The target is a PAS domain-containing protein from the bacterium Skermanella. Its sequence, which may be one domain of the full protein, is: MLLNDLKQITVNSFGIAEEVVDSTVVARSPFQSRLTEQLFRWWEKVSVDGIPQWSAFDITSHPALASNIYIVKALDCGSFQLRLYGERAIQIIGHNATGEVITSTSQGAISEHLHSYFTRVLAAGKCWRCRGPLLYAGREHRQFESIDIPMCRYGPEPDTILGVIDLLK

The starting design is a minibinder of 82 residues: MAKIEVEVEKKNSSASLIIKVDGRIVHVIFVIPESWKKLLEEFIKKIDPKDPENRELLKKLKEAKKEIEEHFKELEEKEKKQ

Predicted starting complex, target first:
């Protein structure tokens, strides 16, 4: 069936492949990072009955993830605030994005992409995986893998994204 | 039969082609003026036109590609005004 062919990874204009990920996708294309895989396995366990509550995530149970974690908060206006970036996540992206706000009118294709992507992560209510070149600091030959999980924290609707980003070797 | 929708999201310097099946997003391609044509043409080529399930999808993809082309032409014209 062709709809299964649409699950083949295609890259966007930045060379980044983005996909909704579940166990079928993982069987065909395993995670390349142990850290993204660890967060995916946690999500898989806690999402059986729907979108996980923020309280379900306990970082002390996942100490290996702590430096690679980032958190994105959805704002009422449809914008996103980048709330927390772990030390390794900052090193990978090349700057500390904590506190930055991305709006639907933010300048530049990278900000437009992030806004569209975070909007889709929340709307889908499912885990997303990205793979591709790093866009910052002249590191385009380096590859990353990330996972982004929609969660409910401040209300009944998805309003928070828990993510892990890692460099691939 | 599954309901297939193809939508275009337009932004100030980019666009996204979005495929939905029964209201759920199954695929997204984010594009910019420098590479949209090559990427969308390569994606459409991967879709088997002989499969009757793909006829509606291919028609909608070609319509969306045209909408993206028009969007980027409009953006180019705005830049010439300045």
């Amino acid at each position: 069936m062709l709809l299964n062919d649409l699950k083949q990874i295609t890259v966007n204009s930045f060379g980044i492949a983005e996909e909704v990920v579940d166990s079928t996708v993982v069987a065909r294309s395993p995670f390349q990072s142990r850290l993204t895989e660890q967060l995916f396995r946690w999500w898989e366990k806690v999402s059986v009955d729907g979108i996980p509550q923020w309280s379900a995530f306990d970082i002390t149970s996942h100490p290996a993830l702590a430096s690679n974690i980032y958190i994105v908060k959805a704002l009422d206006c449809g914008s996103f605030q980048l709330r927390l970036y772990g030390e390794r996540a900052i090193q990978i992206i090349g700057h500390n994005a904590t506190g930055e706000v991305i709006t639907s009118t933010s300048q530049g294709a990278i900000s437009e992409h992030l806004h569209s992507y975070f909007t889709r992560v929340l709307a889908a209510g499912k885990c997303w995986r990205c793979r591709g070149p790093l866009l910052y600091a002249g590191r385009e030959h380096r590859q990353f893998e990330s996972i982004d999980i929609p969660m409910c924290r401040y209300g009944p609707e998805p309003d928070t994204i828990l993510g892990v980003i890692d460099l691939l070797k | 039969m599954a309901k297939i929708e193809v939508e275009v999201e337009k932004k100030n310097s980019s666009a996204s082609l979005i495929i939905k099946v029964d209201g759920r997003i199954v695929h997204v391609i984010f594009v910019i003026p420098e590479s949209w044509k090559k990427l969308l043409e390569e994606f459409i080529k991967k879709i088997d036109p002989k499969d009757p399930e793909n006829r509606e999808l291919l028609k909608k993809l070609k319509e969306a590609k045209k909408e993206i082309e028009e969007h980027f032409k409009e953006l180019e014209e705005k830049e010439k005004k300045q």

In the starting model, three binder strands and two helices sit against the target's N-terminal stretch (M1 to F14) and the helix carrying A109, E112, H113, S116 and R120. At the centre, binder F30 lies among target N12, F14, E112 and H113, and its backbone pairs with that of target S13. Nearby, binder I32 and S35 also meet S13. Binder N12, S13 and S14 hold target E112 from a loop, while I19, V26 and L57 rest on target L6. At one edge, binder R24 sits near target K126, a like charge.

Structures and binding changes alike came from a prediction model, not from the lab. Each variant below was built on the template, the best design so far, and replaced it only if its predicted binding was better.

### Variant 1: E9Y and I47F

This variant changed strand 1 and a loop, and is predicted to bind far worse. The template was kept. E9 had hydrogen-bonded to target S116, while I47 had no steady target contact. The model could not place the variant reliably, so there are no new contacts to compare. Both mutations bring in bulky aromatic rings, which may not have been accommodated.

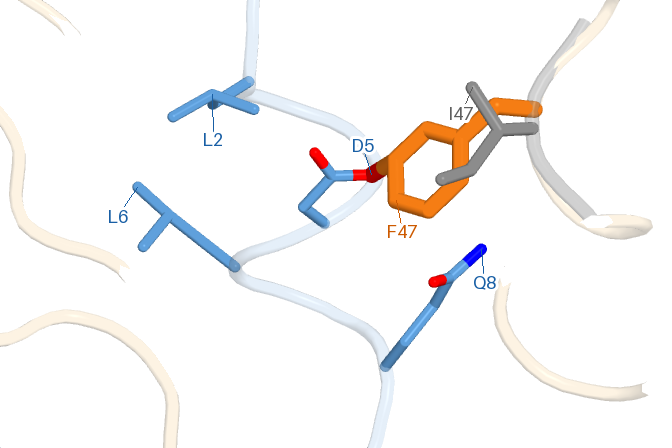
Close-up of I47F, with the old side chain in gray, the new one in orange and target residues L2, D5, L6 and Q8 in blue. Throughout, dashed lines are the polar contacts of just the one model drawn; the text follows the consensus of the predictions, so the two can differ.

### Variant 2: K11G and I32T

Two loop positions changed here, and the pair is predicted to be strongly harmful, so the template stood. K11 had lain against target E112 and hydrogen-bonded to H115; I32 had covered target S13 and bonded to it through its backbone. No dependable pose emerged. Glycine has no side chain to replace lysine's contacts, a likely but unproven contributor.

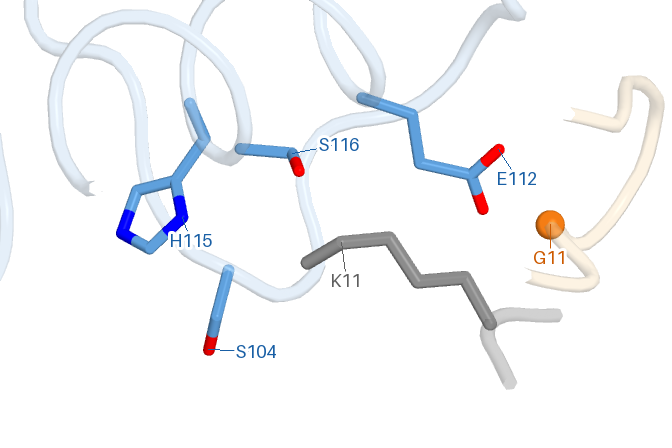
Close-up of K11G near target residues S104, E112, H115 and S116.

### Variant 3: F30G and L39Y

With strand 3 and helix 1 altered, predicted affinity decreases, and the template did not change. F30 had filled the space among target N12, F14, E112 and H113; G30 made only slight contact with S13, H113 and S116. Y39 kept L39's contact with N12 but not the one with S13. The binder also shifted, losing the E9 and K11 hydrogen bonds. Loss of the large aromatic side chain probably contributed, though the two mutations were not separated.

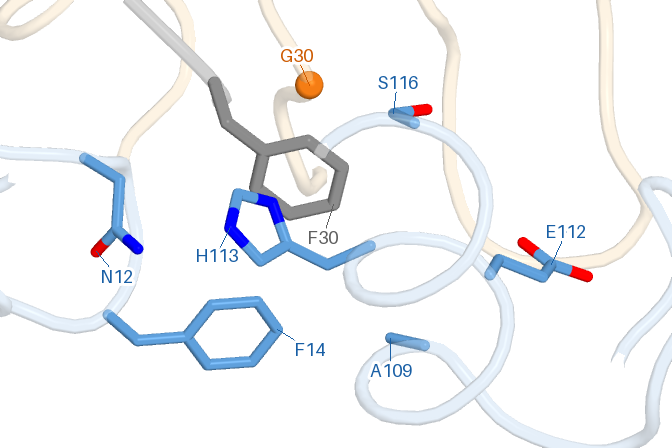
Close-up of F30G near target residues N12, F14, A109, E112, H113 and S116.

### Variant 4: R24E and H27Q

Both mutations lie in strand 3, and together they are predicted to be beneficial. This variant became the template. R24 had faced target K126 with the same charge; E24 formed a salt bridge with it. Q27 kept H27's hydrogen bond to the backbone of target L6 but gave up the one to T10. Replacing repulsion with attraction at K126 is the likeliest reason for the gain.

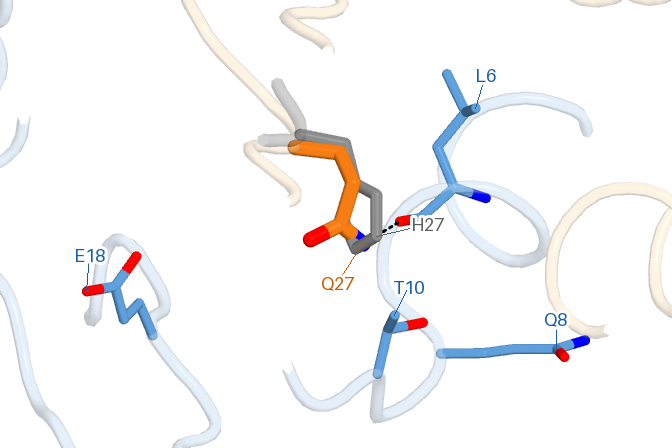
Close-up of H27Q near target residues L6, Q8, T10 and E18.

### Variant 5: S14N, I18A, F30S and E53Y

This set spans a loop, strands 2 and 3, and helix 2. It is predicted to bind far worse, leaving the template as it was. S14 had hydrogen-bonded to target E112, I18 had rested on R120, and F30 had held its central place. E53 had only light contact with M1 and L2. The variant's pose was not trustworthy. I18A and F30S both remove nonpolar bulk, which may have hurt, but four mutations cannot be told apart.

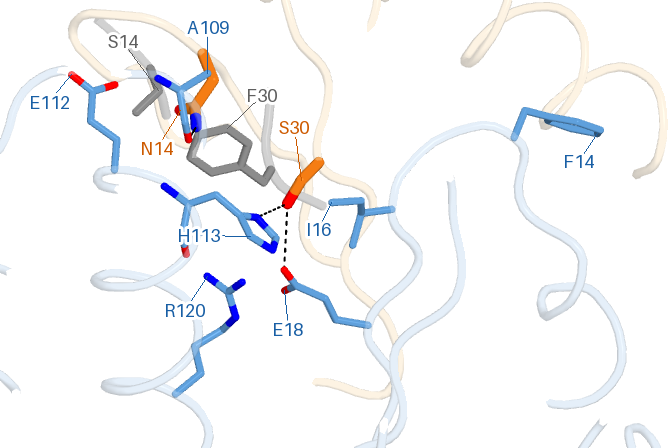
Close-up of F30S and S14N near target residues F14, I16, E18, A109, E112, H113 and R120.

### Variant 6: I32K and F43A

A loop and helix 1 were mutated, for a large predicted loss; the template was retained. I32 had covered target S13, and F43 had rested on T10. In the variant the binder moved: K32 reached L135 and formed a salt bridge with E140, while A43 touched F14. Hydrogen bonds from E9, K11 and S13 disappeared. A charged lysine probably suited I32's old place poorly, and the new salt bridge did not make up for the move.

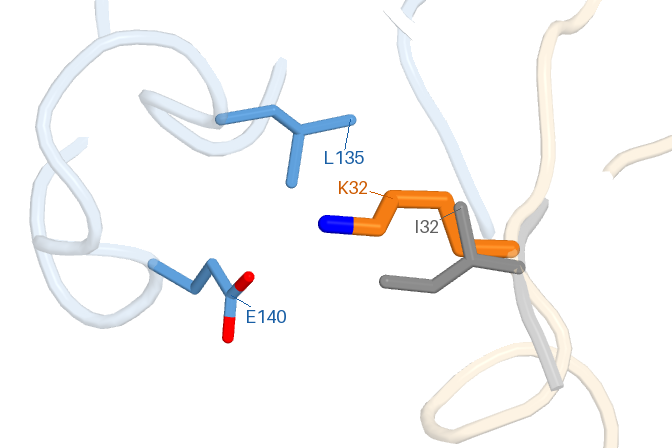
Close-up of I32K, with the old binder laid onto the new pose, near target residues L135 and E140.

### Variant 7: N12M and L39V

For this loop and helix 1 pair, predicted affinity increases, and the variant became the new template. M12 lost N12's backbone hydrogen bond to target E112 and kept only light contact there. V39 still met target N12 but no longer S13. Elsewhere, S16 gained a hydrogen bond to S116, and I32 reached F14. Those additions may account for the gain, but the direct contacts of the two mutated residues do not.

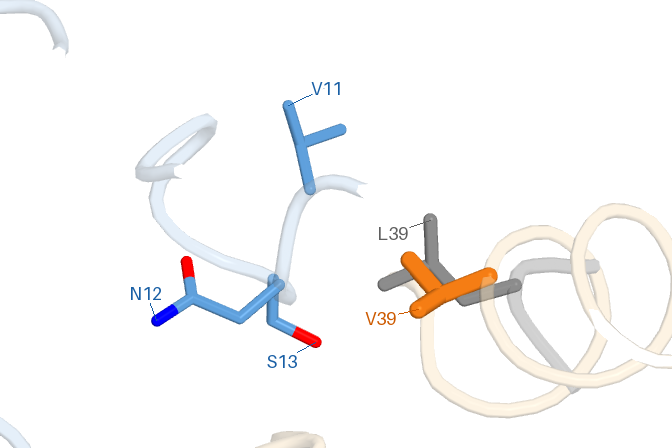
Close-up of L39V near target residues V11, N12 and S13.

### Variant 8: I25L and F30Y

These two strand 3 mutations are predicted to be highly deleterious, and the template stayed in place. L25 kept I25's contact with target W128. Y30 kept all of F30's contacts and added hydrogen bonds to the backbone of A109 and H113. Contacts from K11 and S16 to S116 were lost, which seems too little to explain so large a drop. One possibility is that tyrosine's polar hydroxyl is costly in a largely nonpolar spot.

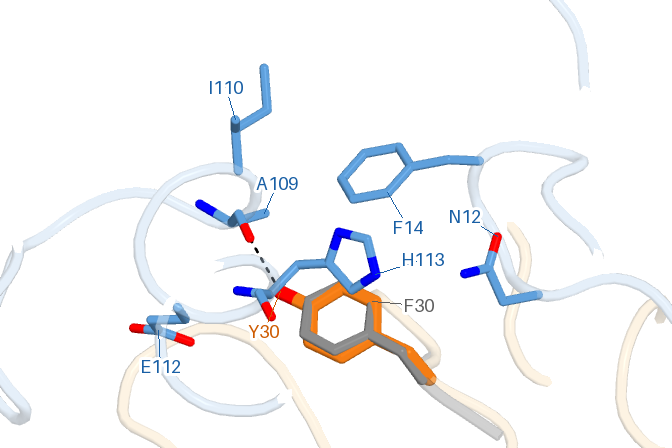
Close-up of F30Y near target residues N12, F14, A109, I110, E112 and H113.

### Variant 9: S16N and S35T

One mutation is in strand 2 and the other in a loop. The variant is predicted to bind worse, so the template carried on. Both new residues kept their hydrogen bonds, N16 to target S116 and T35 to S13. F30 even gained contact with A109, while K11 lost its contacts with H115 and S116. The lost lysine contacts may matter, but nothing here shows which mutation was responsible.

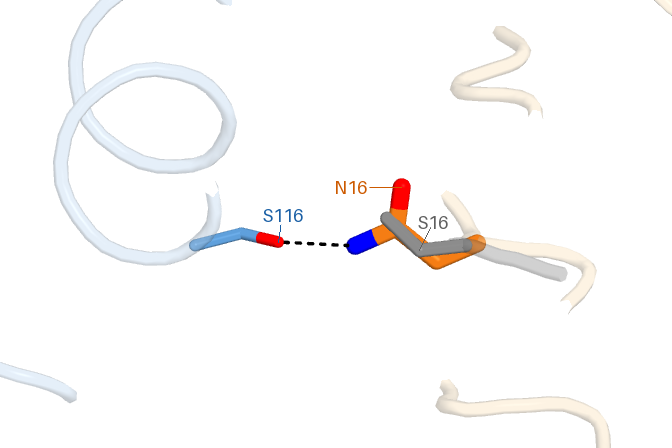
Close-up of S16N near target residue S116.

### Variant 10: V31T and S35A

Strand 3 and the loop after it were changed, and predicted binding falls sharply. The template was not replaced. S35 had hydrogen-bonded to target S13; A35 touched F14 instead. Residue 31 made only faint contact before and after. The binder shifted, and K11 and S16 lost their hydrogen bonds. Alanine has no hydroxyl with which to keep the bond to S13, a plausible part of the loss.

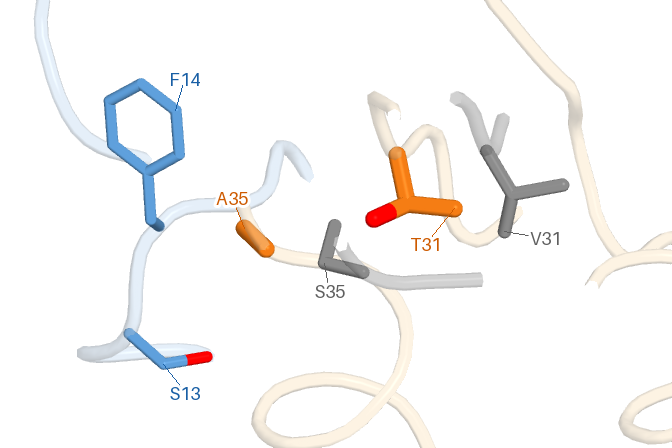
Close-up of S35A and V31T near target residues S13 and F14.

### Variant 11: S16V, V21P, E53D and N54H

Two strand 2 and two helix 2 positions were mutated, with a large predicted loss; the template remained. S16 had hydrogen-bonded to target S116 and V21 had rested on L3, while E53 and N54 had made slight contacts near the target's N-terminus. The new pose could not be relied on. Proline generally fits poorly within a strand, so V21P is a suspect, though not an isolated one.

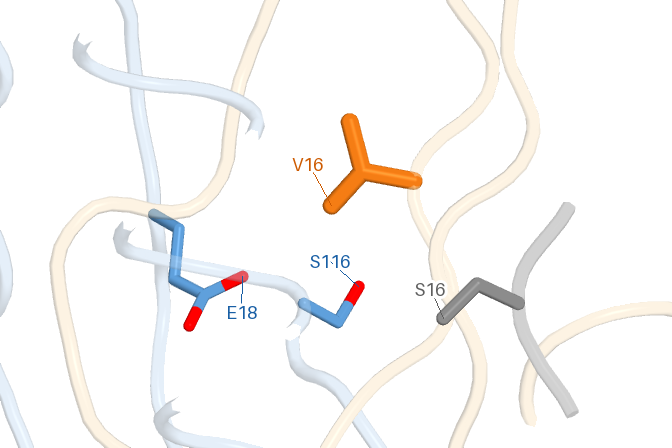
Close-up of S16V, with the variant laid onto the earlier design's pose, near target residues E18 and S116.

### Variant 12: K11L, S16N, I19V and E53D

This combination of one loop, two strand 2 and one helix 2 mutation is predicted to be helpful, and it became the template. L11 kept contact with target E112 but lost K11's contacts with H115 and S116. N16 still bonded to S116, V19 still rested on L6, and D53 remained lightly placed by M1 and L2. M12 gained contact with T105 and a backbone hydrogen bond to E112, although E9 lost its bond to S116. The M12 gains may have helped; no single mutation can be credited.

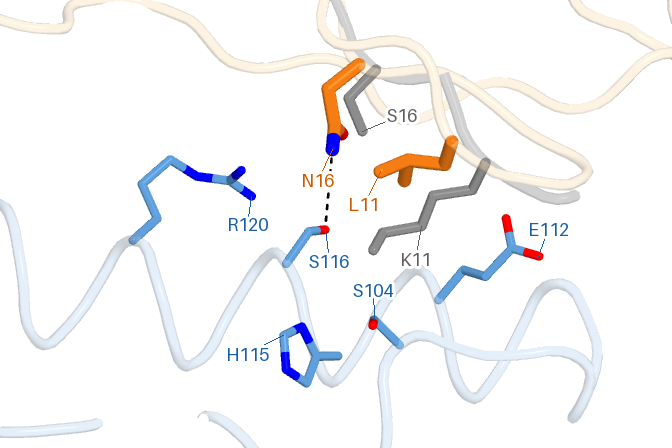
Close-up of K11L and S16N near target residues S104, E112, H115, S116 and R120.

### Variant 13: S13L and F30S

With a loop and strand 3 mutated, the result is a predicted loss, and the template was unchanged. L13 kept the backbone hydrogen bond to target E112 but not the side-chain one, and touched G108 and A109. S30 kept its backbone pairing and bonded to H113, yet lost contact with F14, A109 and E112. Small, polar serine probably could not replace phenylalanine's nonpolar surface.

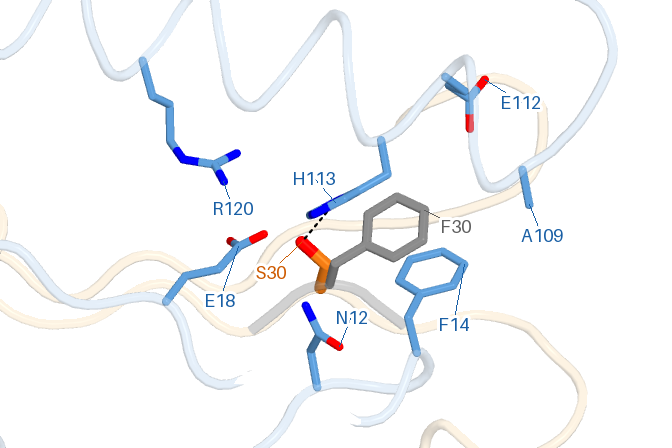
Close-up of F30S near target residues N12, F14, E18, A109, E112, H113 and R120.

### Variant 14: F30Q and V31G

These neighbours in strand 3 are together predicted to be severely harmful, so the template was kept. Q30 paired through its backbone with target I16 instead of S13 and hydrogen-bonded to E18; G31 bonded to H113 through its backbone. The whole pose moved, and S14 lost its bond to E112. Polar glutamine was probably a poor stand-in for an aromatic ring, even with new hydrogen bonds.

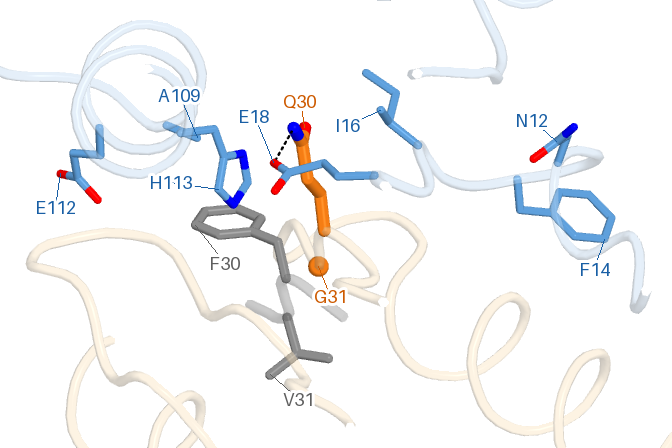
Close-up of F30Q and V31G near target residues N12, F14, I16, E18, A109, E112 and H113.

### Variant 15: E24R and D53I

Strand 3 and helix 2 were altered, and the variant is predicted to bind worse; the template held. R24 put a like charge beside target K126 again, ending E24's salt bridge. I53 made firmer contact with L2 than D53 had. Backbone hydrogen bonds from M12 to E112 and from K46 to Q8 were also lost. Renewed repulsion at K126 is the likeliest cause.

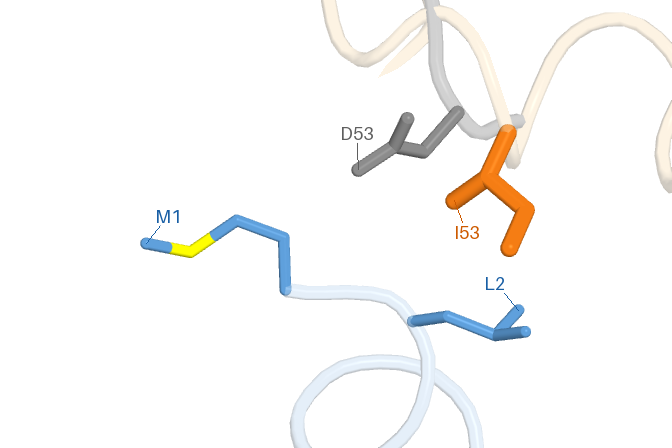
Close-up of D53I near target residues M1 and L2.

### Variant 16: V28F, F30Y, I32E and I47V

Three strand 3 or adjoining loop positions changed along with loop residue 47. Predicted affinity decreases greatly, and the template stood. V28 had lain against target R120 and W128, F30 and I32 had held the centre, and I47 had brushed D5. No reliable pose was found. I32E places a charge where a nonpolar residue had been, which may have contributed.

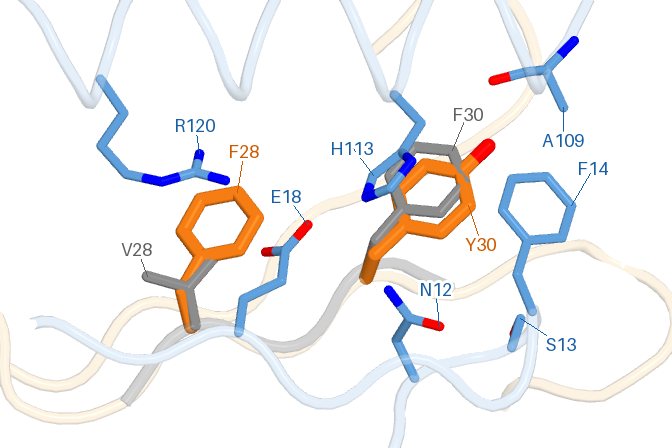
Close-up of F30Y and V28F, with the variant laid onto the earlier design's pose, near target residues N12, S13, F14, E18, A109, H113 and R120.

### The best design and what the target wants

The best design overall is the template set by variant 12, carrying K11L, N12M, S16N, I19V, R24E, H27Q, L39V and E53D. It is predicted to bind far better than the start: MAKIEVEVEKLMSSANLIVKVDGEIVQVIFVIPESWKKVLEEFIKKIDPKDPDNRELLKKLKEAKKEIEEHFKELEEKEKKQ

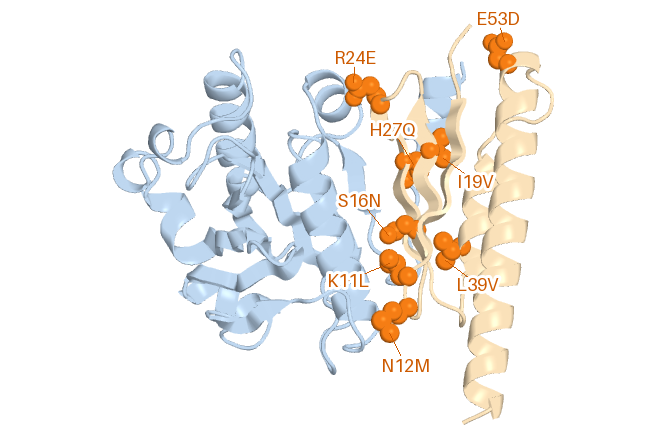
The whole final complex, with the target in pale blue, the binder in pale orange and the side chains that differ from the start as orange spheres.

The predictions favor a large, nonpolar aromatic residue at binder position 30, amid target N12, F14, A109, E112 and H113. Glycine, serine, glutamine and tyrosine all came with losses there, though always beside other mutations. Position 32, against target S13, appears to want a nonpolar side chain: threonine, lysine and glutamate each appeared in much weaker variants. Serine looks safest at 35, where both alanine and threonine accompanied losses.

At position 24, an acid suits target K126. Arginine was there before one gain and returned with one loss, so a positive charge is best avoided. Around target E112, the binder's loop residues 13 and 14 are best left as serines, on limited evidence. Positions 11 and 12 accepted nonpolar leucine and methionine within improved variants, while glycine at 11 came with a large loss.

Target L3 and L6 are met by nonpolar side chains at 19, 21, 26 and 57; valine served at 19, and proline at 21 is a risk. Asparagine at 16 can keep the bond to target S116, but it appeared in both a better and a worse variant, so its own effect is unsettled. Valine at 39 is compatible with improvement. The broader lesson is that added contacts alone did not guarantee a predicted gain: the central nonpolar fit and matching charge at the edge were the more consistent guides.